# An antibody Fv against a Lentisphaera FHA domain

A tyrosine sits on a strand of this FHA domain containing protein from Lentisphaera, sharing a surface with hydrophobic side chains, charged groups and several loops. The binder that faces it is an antibody Fv. All structures and outcomes here come from computation, with no experiment behind them.

Target: MKGIKKHRVAFLDIKRLDEQVQTYKLKEGDTIIGRTKDNSIQLAFPNISRHHSKISFSNETYSIEDLESTNGTYVNGISIAKCVLHPNDVIEIGDTHLFYYEREELIS

Starting design: VH: QVQLVESGGGVVQPGRSLRLSCAASGFTFSDYDMHWVRQTPDRGLEWVAIILYYLDRKFYADSVKGRFTISRDNYKNTLYLQMNSLRAEDTAVYFCARSLIGLGSSYFAAYWGQGTLVTVSS VL: DIQMTQSPSTLSASVGDRVTITCRASQSNADRLAWYQQKPGKAPKLLIYKASTLETGVPSRFSGSGSGTEFTLTISGLQPDDFVTYYCLQGGLRSTFGQGTKVEIK

Co-folded model of the target and the binder:
Amino acid sequence: MKGIKKHRVAFLDIKRLDEQVQTYKLKEGDTIIGRTKDNSIQLAFPNISRHHSKISFSNETYSIEDLESTNGTYVNGISIAKCVLHPNDVIEIGDTHLFYYEREELIS
Amino acid sequence: QVQLVESGGGVVQPGRSLRLSCAASGFTFSDYDMHWVRQTPDRGLEWVAIILYYLDRKFYADSVKGRFTISRDNYKNTLYLQMNSLRAEDTAVYFCARSLIGLGSSYFAAYWGQGTLVTVSS
Amino acid sequence: DIQMTQSPSTLSASVGDRVTITCRASQSNADRLAWYQQKPGKAPKLLIYKASTLETGVPSRFSGSGSGTEFTLTISGLQPDDFVTYYCLQGGLRSTFGQGTKVEIK
Repeated sequence: MKGIKKHRVAFLDIKRLDEQVQTYKLKEGDTIIGRTKDNSIQLAFPNISRHHSKISFSNETYSIEDLESTNGTYVNGISIAKCVLHPNDVIEIGDTHLFYYEREELIS
Repeated sequence: QVQLVESGGGVVQPGRSLRLSCAASGFTFSDYDMHWVRQTPDRGLEWVAIILYYLDRKFYADSVKGRFTISRDNYKNTLYLQMNSLRAEDTAVYFCARSLIGLGSSYFAAYWGQGTLVTVSS
Repeated sequence: DIQMTQSPSTLSASVGDRVTITCRASQSNADRLAWYQQKPGKAPKLLIYKASTLETGVPSRFSGSGSGTEFTLTISGLQPDDFVTYYCLQGGLRSTFGQGTKVEIK
């Protein structure tokens, strides 16, 4: 591994009730989550705000911010305004759970 | 008809290990988050650990992190708590509990077993 | 983690009384709060979840209110079986219980 660089990439496993899990790879730009089609991740359900939450990348970490949503954004069961995401954190938006995790990838 | 029955409690010396079991019935075990909660007369109820239904993600109270391991066997409908490096302050009645809602995170331990006593003393 | 402060620690009352137990959270978590009843030698029993929703089979004399950081459990018309201990719980993956309130017969 000498001379090979690694970086961390982050993912969300998006799960709703008994539905099939969808995996989303986070990018270093903003990821907007909400009901309408103009979001990066669309959750088209009535209890989700049009622009509900934002995941952003800064200082080599991902953070999630609630965009003044009606029903709130929860991390590990706690209502948040903005917080840093850590591996194994569970995000809740409406009835949807987004399971945060990180992987190391080799930089070629 | 949710039933949860803990076993494996007993008297042990400090520094030793003990494994608790919780036999579950009356619900689809693999669909639910499961908890361990302990209680003493002077400190009351203290949450210990949770294991999530999705990918068995696990979270621990700071007081037990690194010493205790929650796990489960979905084929046997059994929840476990492996307790290592036991201390006097771990003396408590240990309850297993099921979350209120299946197939999603639950922030409430809703259905509880009767508890099993762990006494750590020399 | 959210810290819970439950008051009073002990409450003396008579059958038929109306009593109120309070929990305060160190930070808001909306309505994610539960109330439990515990009889001596038994496991806790869920009474109320989401601050005000009564669990199935729980008598209507129990009610919950509040949101954010301050929550109350009210028991209207205390019955003999109600002279036991009550706990609040701030709901999250890392749950936090209040210290408990023992309701004693006067």

Binder residues are marked HC (heavy chain) or LC (light chain), and unmarked residues are the target's. Numbering is sequential along each chain. Each variant is built on the working design, the best so far, and compared with it.

## The light chain and CDR-H2

Problem: Is LC R32→H/LC G91→H expected to enhance or reduce affinity?

Solution: It is expected to reduce it. LC R32 in CDR-L1 rests against Y74, hydrogen bonds to the G77 backbone and forms a salt bridge with E92. Histidine, shorter and mostly neutral, keeps only the Y74 contact, which may explain the drop. LC 91 just grazes G77 either way.

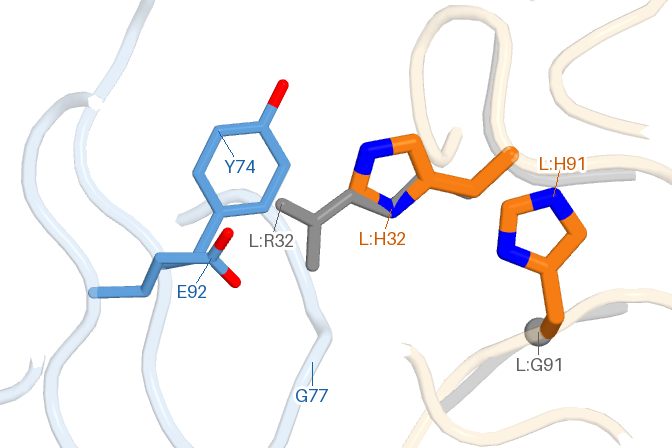
LC R32→H/LC G91→H near Y74, G77 and E92, with old side chains gray, new ones orange and target residues blue. The close-ups each come from a single predicted structure, whose polar contacts are dashed; the text follows the consensus of the predictions, so the two can differ.

Problem: Is HC Y53→W/LC L93→R worth synthesizing for tighter binding?

Solution: No, it is predicted to bind far worse. HC Y53 lies against K15, and LC L93 against N76 and V90. Both replacements are larger, but the variant cannot be placed reliably, so the cause is unclear.

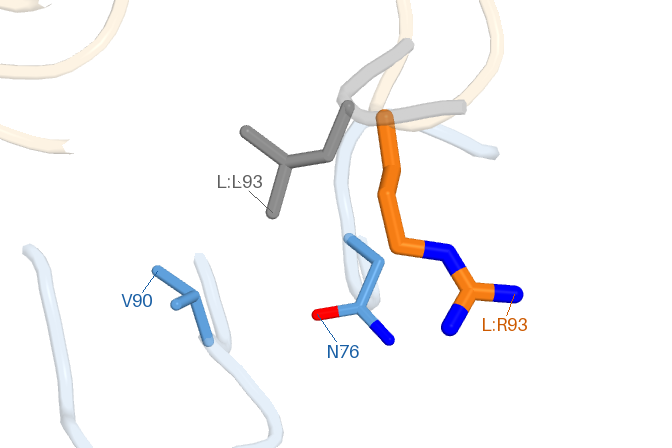
LC L93→R with N76 and V90.

Problem: Can HC Y54→F/HC R57→K out-bind the working design?

Solution: Yes, it is predicted to, and both changes are kept. HC Y54 hydrogen bonds to D13 and touches V21 and F99. Phenylalanine instead nestles among K15, V90, H97, L98 and F99. HC 57 gives up hydrogen bonds to the N88, D89 and Y100 backbone and lies against V90 and F99. Neighboring CDR-H2 residues also gain contacts, suggesting that the loop favors nonpolar packing here.

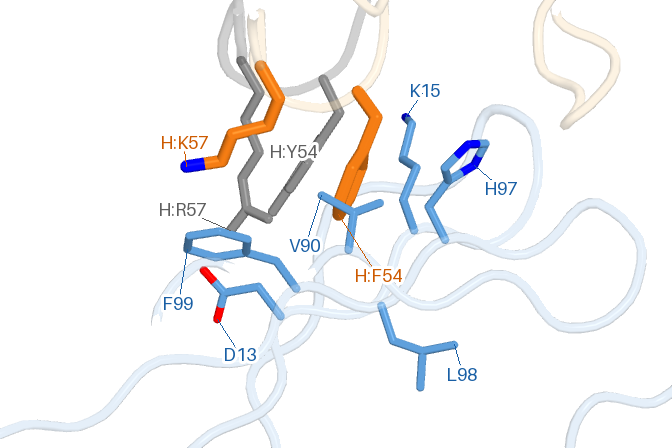
HC Y54→F/HC R57→K with D13, K15, V90, H97, L98 and F99, the old binder laid onto the new pose.

Problem: Should HC L52→H/HC L103→I raise or lower predicted affinity?

Solution: It should lower it sharply. HC 52 goes from brushing V90 to hydrogen bonding with H97, while HC 103 moves from D18 to R16 and L17. These contacts do not explain the loss.

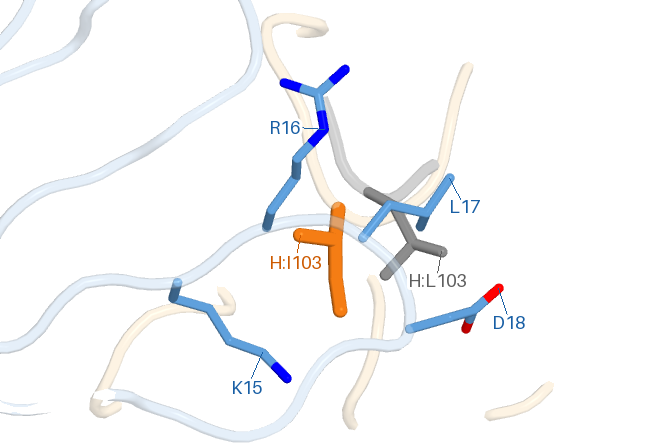
HC L103→I with K15, R16, L17 and D18.

Problem: Is HC Y53→R/LC L93→V worth making?

Solution: No, predicted binding is weaker. HC Y53 packs against K15 and H97 and hydrogen bonds to H97, whereas arginine only skims L17 and H97. A flexible cation may be a poor substitute for a ring beside K15. LC V93 gains a backbone hydrogen bond with N76 but leaves G77.

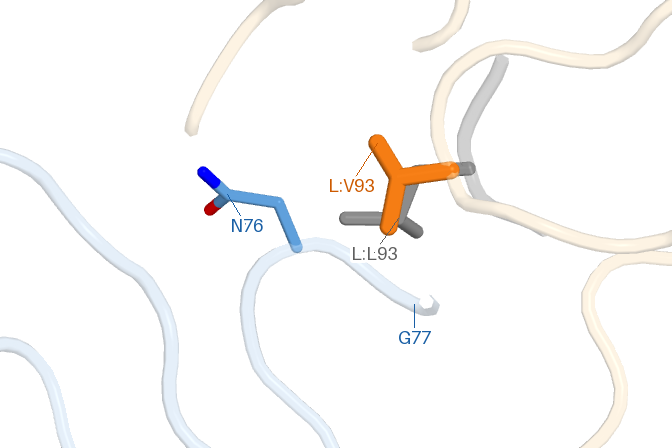
LC L93→V with N76 and G77.

Problem: Can LC D31→V/LC L93→H beat the working design?

Solution: No, it is predicted to fall far short. LC 31 has no stable contact before or after. LC H93 adds hydrogen bonds to E92 and the G77 backbone, while LC R32 loses its own bond to G77. Histidine may intrude on the arginine's partners, although the size of the loss is unexplained.

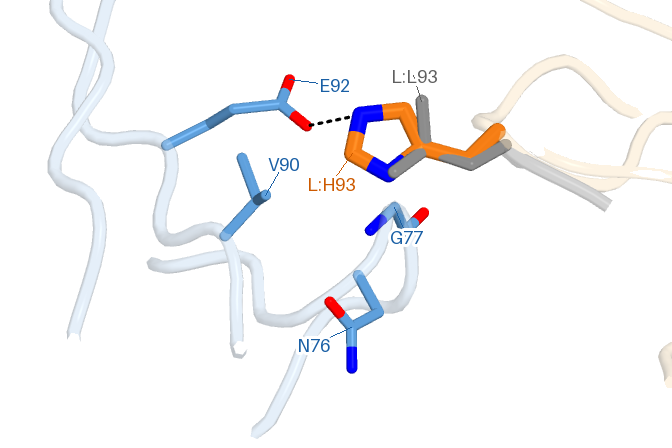
LC L93→H with N76, G77, V90 and E92.

## CDR-H3 and the surrounding loops

Problem: Is HC S105→H/LC L93→S expected to enhance or reduce affinity?

Solution: It is expected to do neither, so the working design stays. Histidine loses the HC S105 bond to the G94 backbone, but still bonds to D95 and packs against it and L17. LC S93 trades packing against G77 for a hydrogen bond to its backbone. The exchanges may roughly cancel.

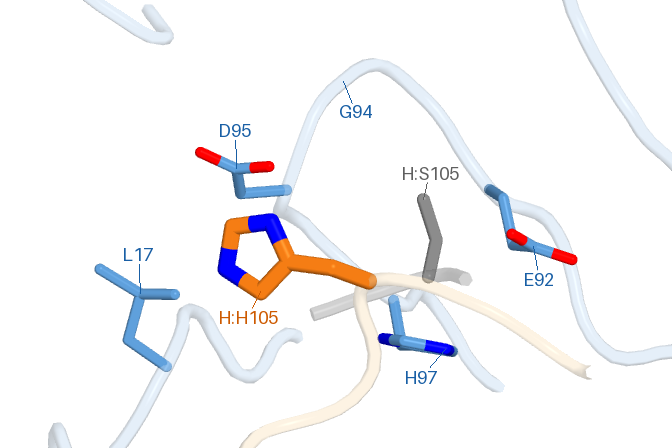
HC S105→H with L17, E92, G94, D95 and H97.

Problem: Is HC D31→S/LC A30→R worth synthesizing?

Solution: Yes, predicted binding improves, and both changes carry forward. LC A30 hardly reaches Y74. Arginine stretches along N71, G72, Y74 and S79 and donates hydrogen bonds to the T70 and N71 backbone. That reach is a plausible source of the gain, but HC 31, despite making no stable contact, loses a charge and may contribute.

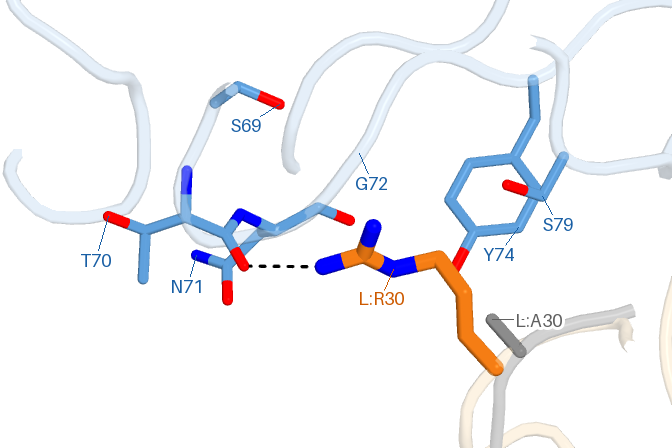
LC A30→R with S69, T70, N71, G72, Y74 and S79.

Problem: Can HC L55→P/HC L103→E out-bind the working design?

Solution: No, it is predicted to fall short. Proline keeps the F99 contact and adds V90, but HC F54 slips from V90 and L98 toward D13 and V21, perhaps because proline constrains the loop. HC 103 swaps packing against L17 and D18 for a hydrogen bond from its backbone to D95.

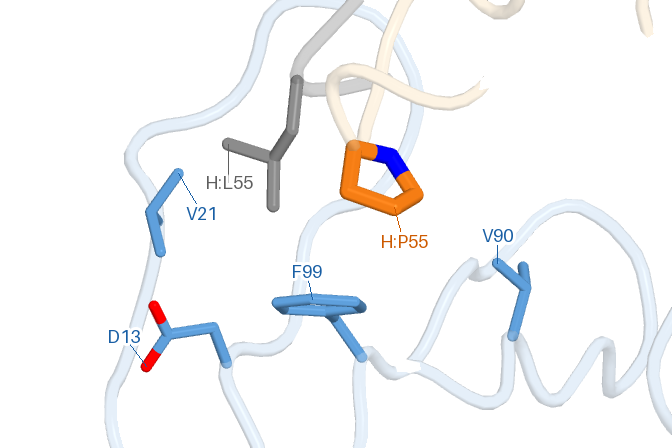
HC L55→P with D13, V21, V90 and F99.

Problem: Should HC L103→E/HC S106→I raise or lower predicted affinity?

Solution: It should raise it, and this becomes the working design. Here HC E103 forms a salt bridge with K15, though it sits near the like-charged D18. HC 106 has no stable contact as either residue. The same glutamate made no such bridge in the previous variant, so any benefit seems to depend on its surroundings.

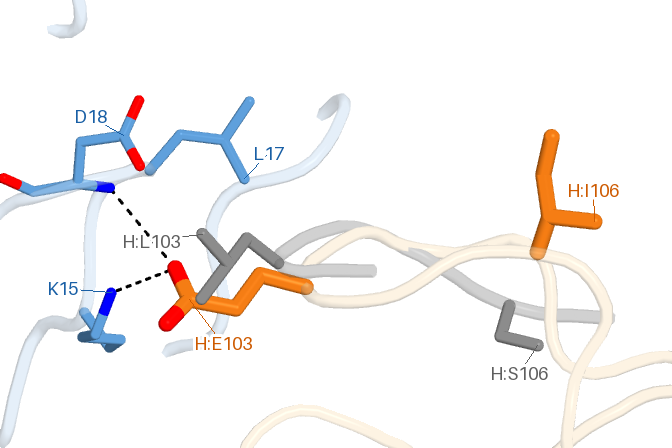
HC L103→E/HC S106→I with K15, L17 and D18.

Problem: Is HC G104→K/LC R32→E worth making?

Solution: No, it is expected to bind much more weakly. Reversing the charge at LC 32 removes its contacts with Y74 and E92, and probably invites repulsion from E92. HC K104 only grazes D95, while its neighbors lose their bonds to K15, E92 and G94. Both changes are plausible culprits.

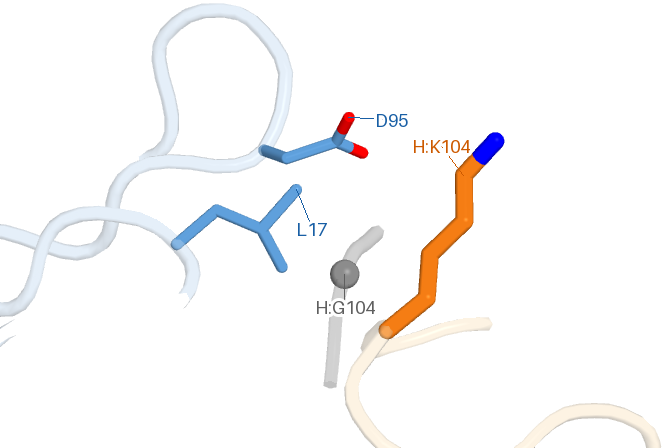
HC G104→K with L17 and D95.

Problem: Can HC S105→T/LC N29→I beat the working design?

Solution: No, it is predicted to fall far short. The pose shifts, and HC 105 leaves E92, G94 and D95 for K15, L17, H97 and F99. Isoleucine lacks the amide with which LC N29 bonds to the G77 and S79 backbone, and it makes no lasting contact. Losing these polar anchors may let the binder slide.

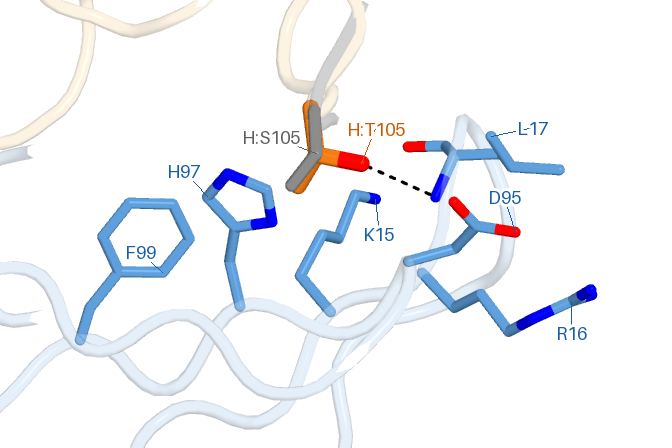
HC S105→T with K15, R16, L17, D95, H97 and F99, the old binder laid onto the new pose.

## CDR-L1 and the heavy-chain aromatics

Problem: Is LC N29→Q/LC R32→Y expected to enhance or reduce affinity?

Solution: It is expected to reduce it greatly. No reliable pose emerges. Glutamine may be too long for the backbone bonds of LC N29, and tyrosine cannot form a salt bridge with E92.

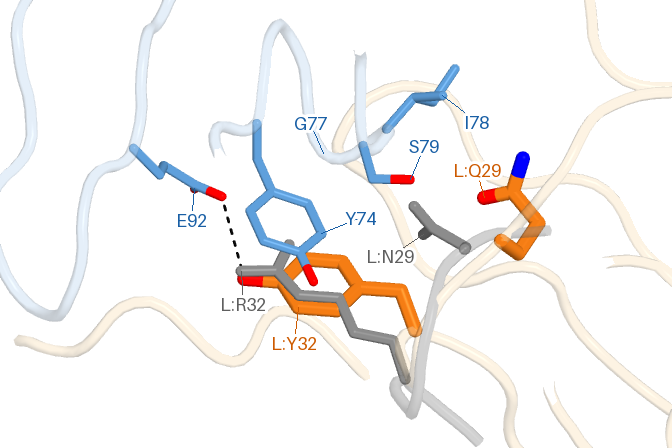
LC N29→Q/LC R32→Y with Y74, G77, I78, S79 and E92.

Problem: Is LC R30→K/LC R32→Y worth synthesizing?

Solution: No, predicted binding is far worse, and the pose is again uncertain. Lysine keeps the charge at LC 30 but lacks arginine's flat, hydrogen-bonding tip. Since LC 32 also loses its charge, lysine cannot be judged alone.

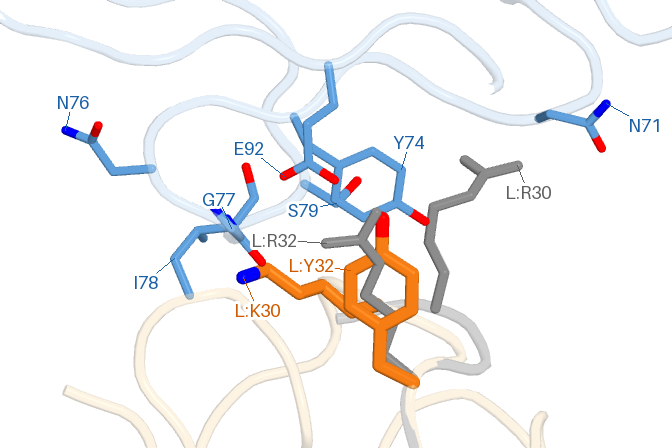
LC R30→K/LC R32→Y with N71, Y74, N76, G77, I78, S79 and E92, the variant laid onto the earlier design's pose.

Problem: Can HC F54→Y/LC R30→P out-bind the working design?

Solution: No, it is predicted to lose by a wide margin. The restored tyrosine returns to D13, V21 and F99 as the pose shifts, suggesting that its hydroxyl draws the ring toward D13. Proline only brushes N71, giving up the arginine's T70 bond and its packing around Y74.

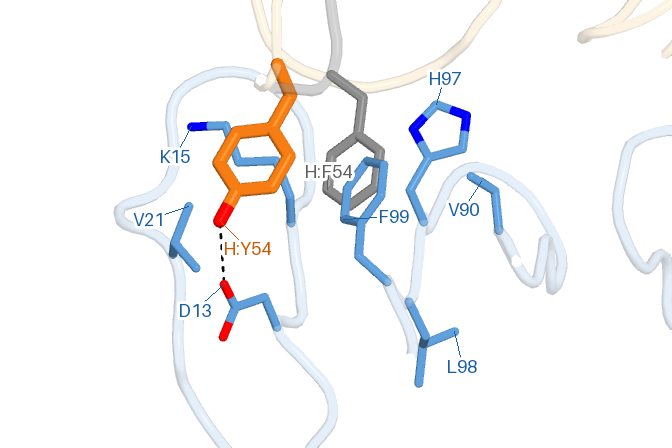
HC F54→Y with D13, K15, V21, V90, H97, L98 and F99.

Problem: Should LC R30→Y/LC R32→S raise or lower predicted affinity?

Solution: It should lower it steeply. Both arginines beside Y74 are gone, and no dependable pose remains. Presumably neutral side chains cannot replace their bonds to the T70 backbone and E92.

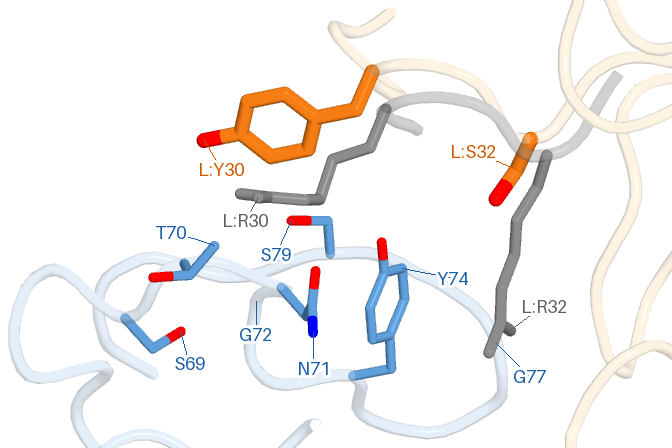
LC R30→Y/LC R32→S with S69, T70, N71, G72, Y74, G77 and S79.

Problem: Is HC Y53→T/LC R32→F worth making?

Solution: No, it is expected to bind far worse. Threonine removes the ring that lies against K15 and H97, and phenylalanine offers E92 no charge. With the pose unresolved, these explanations are tentative.

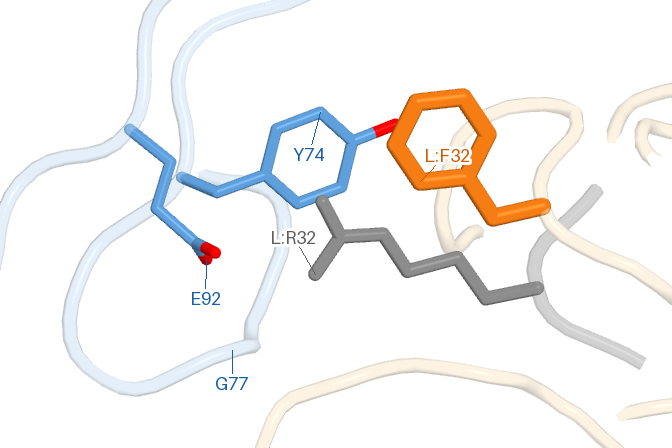
LC R32→F with Y74, G77 and E92.

Problem: Can HC F54→H/HC E103→T beat the working design?

Solution: No, it is predicted to fall far short. Like tyrosine, histidine bonds to D13 and sits by V21 and F99 in a shifted pose, again suggesting that a polar ring is drawn out of place. Threonine loses the K15 salt bridge and only skims L17 and D95.

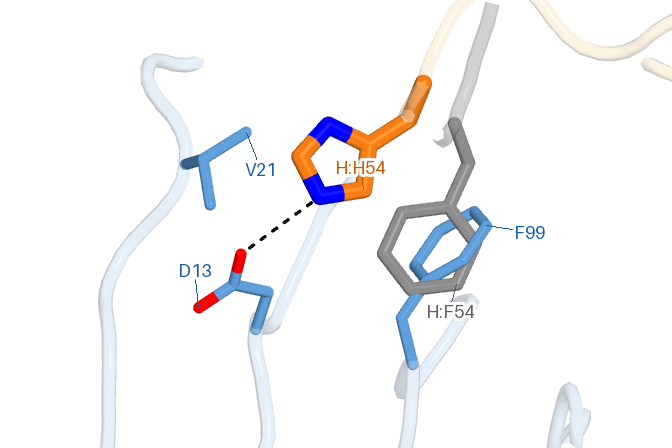
HC F54→H with D13, V21 and F99, the old binder laid onto the new pose.

## The whole interface

The best design combines HC Y54→F/HC R57→K, HC D31→S/LC A30→R and HC L103→E/HC S106→I. It is predicted to bind far better than the starting design, and its modelled interface is confident.

Final design: VH: QVQLVESGGGVVQPGRSLRLSCAASGFTFSSYDMHWVRQTPDRGLEWVAIILYFLDKKFYADSVKGRFTISRDNYKNTLYLQMNSLRAEDTAVYFCARSLIGEGSIYFAAYWGQGTLVTVSS VL: DIQMTQSPSTLSASVGDRVTITCRASQSNRDRLAWYQQKPGKAPKLLIYKASTLETGVPSRFSGSGSGTEFTLTISGLQPDDFVTYYCLQGGLRSTFGQGTKVEIK

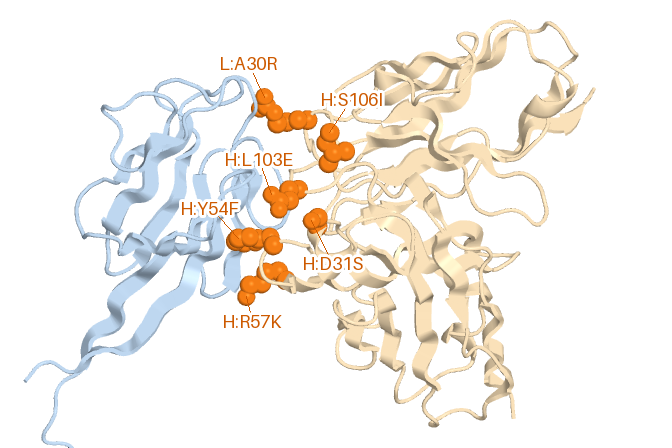
The final complex, with the target pale blue, the binder pale orange and side chains that differ from the start as orange spheres.

## What this target wants

Every variant carries paired changes, so preferences at single positions are inferences. On the patch around V90, H97 and F99, the predictions favor a nonpolar ring at HC 54, supported by HC Y53, HC L55, HC K57 and HC F59.

Around Y74, they favor long, positive side chains: LC R30 reaching the T70 backbone and LC R32 pairing with E92. Beside them, the short amide of LC N29 bonds to the G77 and S79 backbone, and LC L93 covers N76 and V90, though serine appears tolerable there.

In CDR-H3, they favor an acid at HC 103 when it can reach K15, with the hydroxyls of HC S105 and HC Y107 bonding to E92.

The predictions argue against polar rings at HC 54, proline at HC 55, bulky polar residues at LC 93, and replacing HC Y53 or LC N29. The most repeated warning concerns LC R32: every variant that replaces it is predicted to bind worse.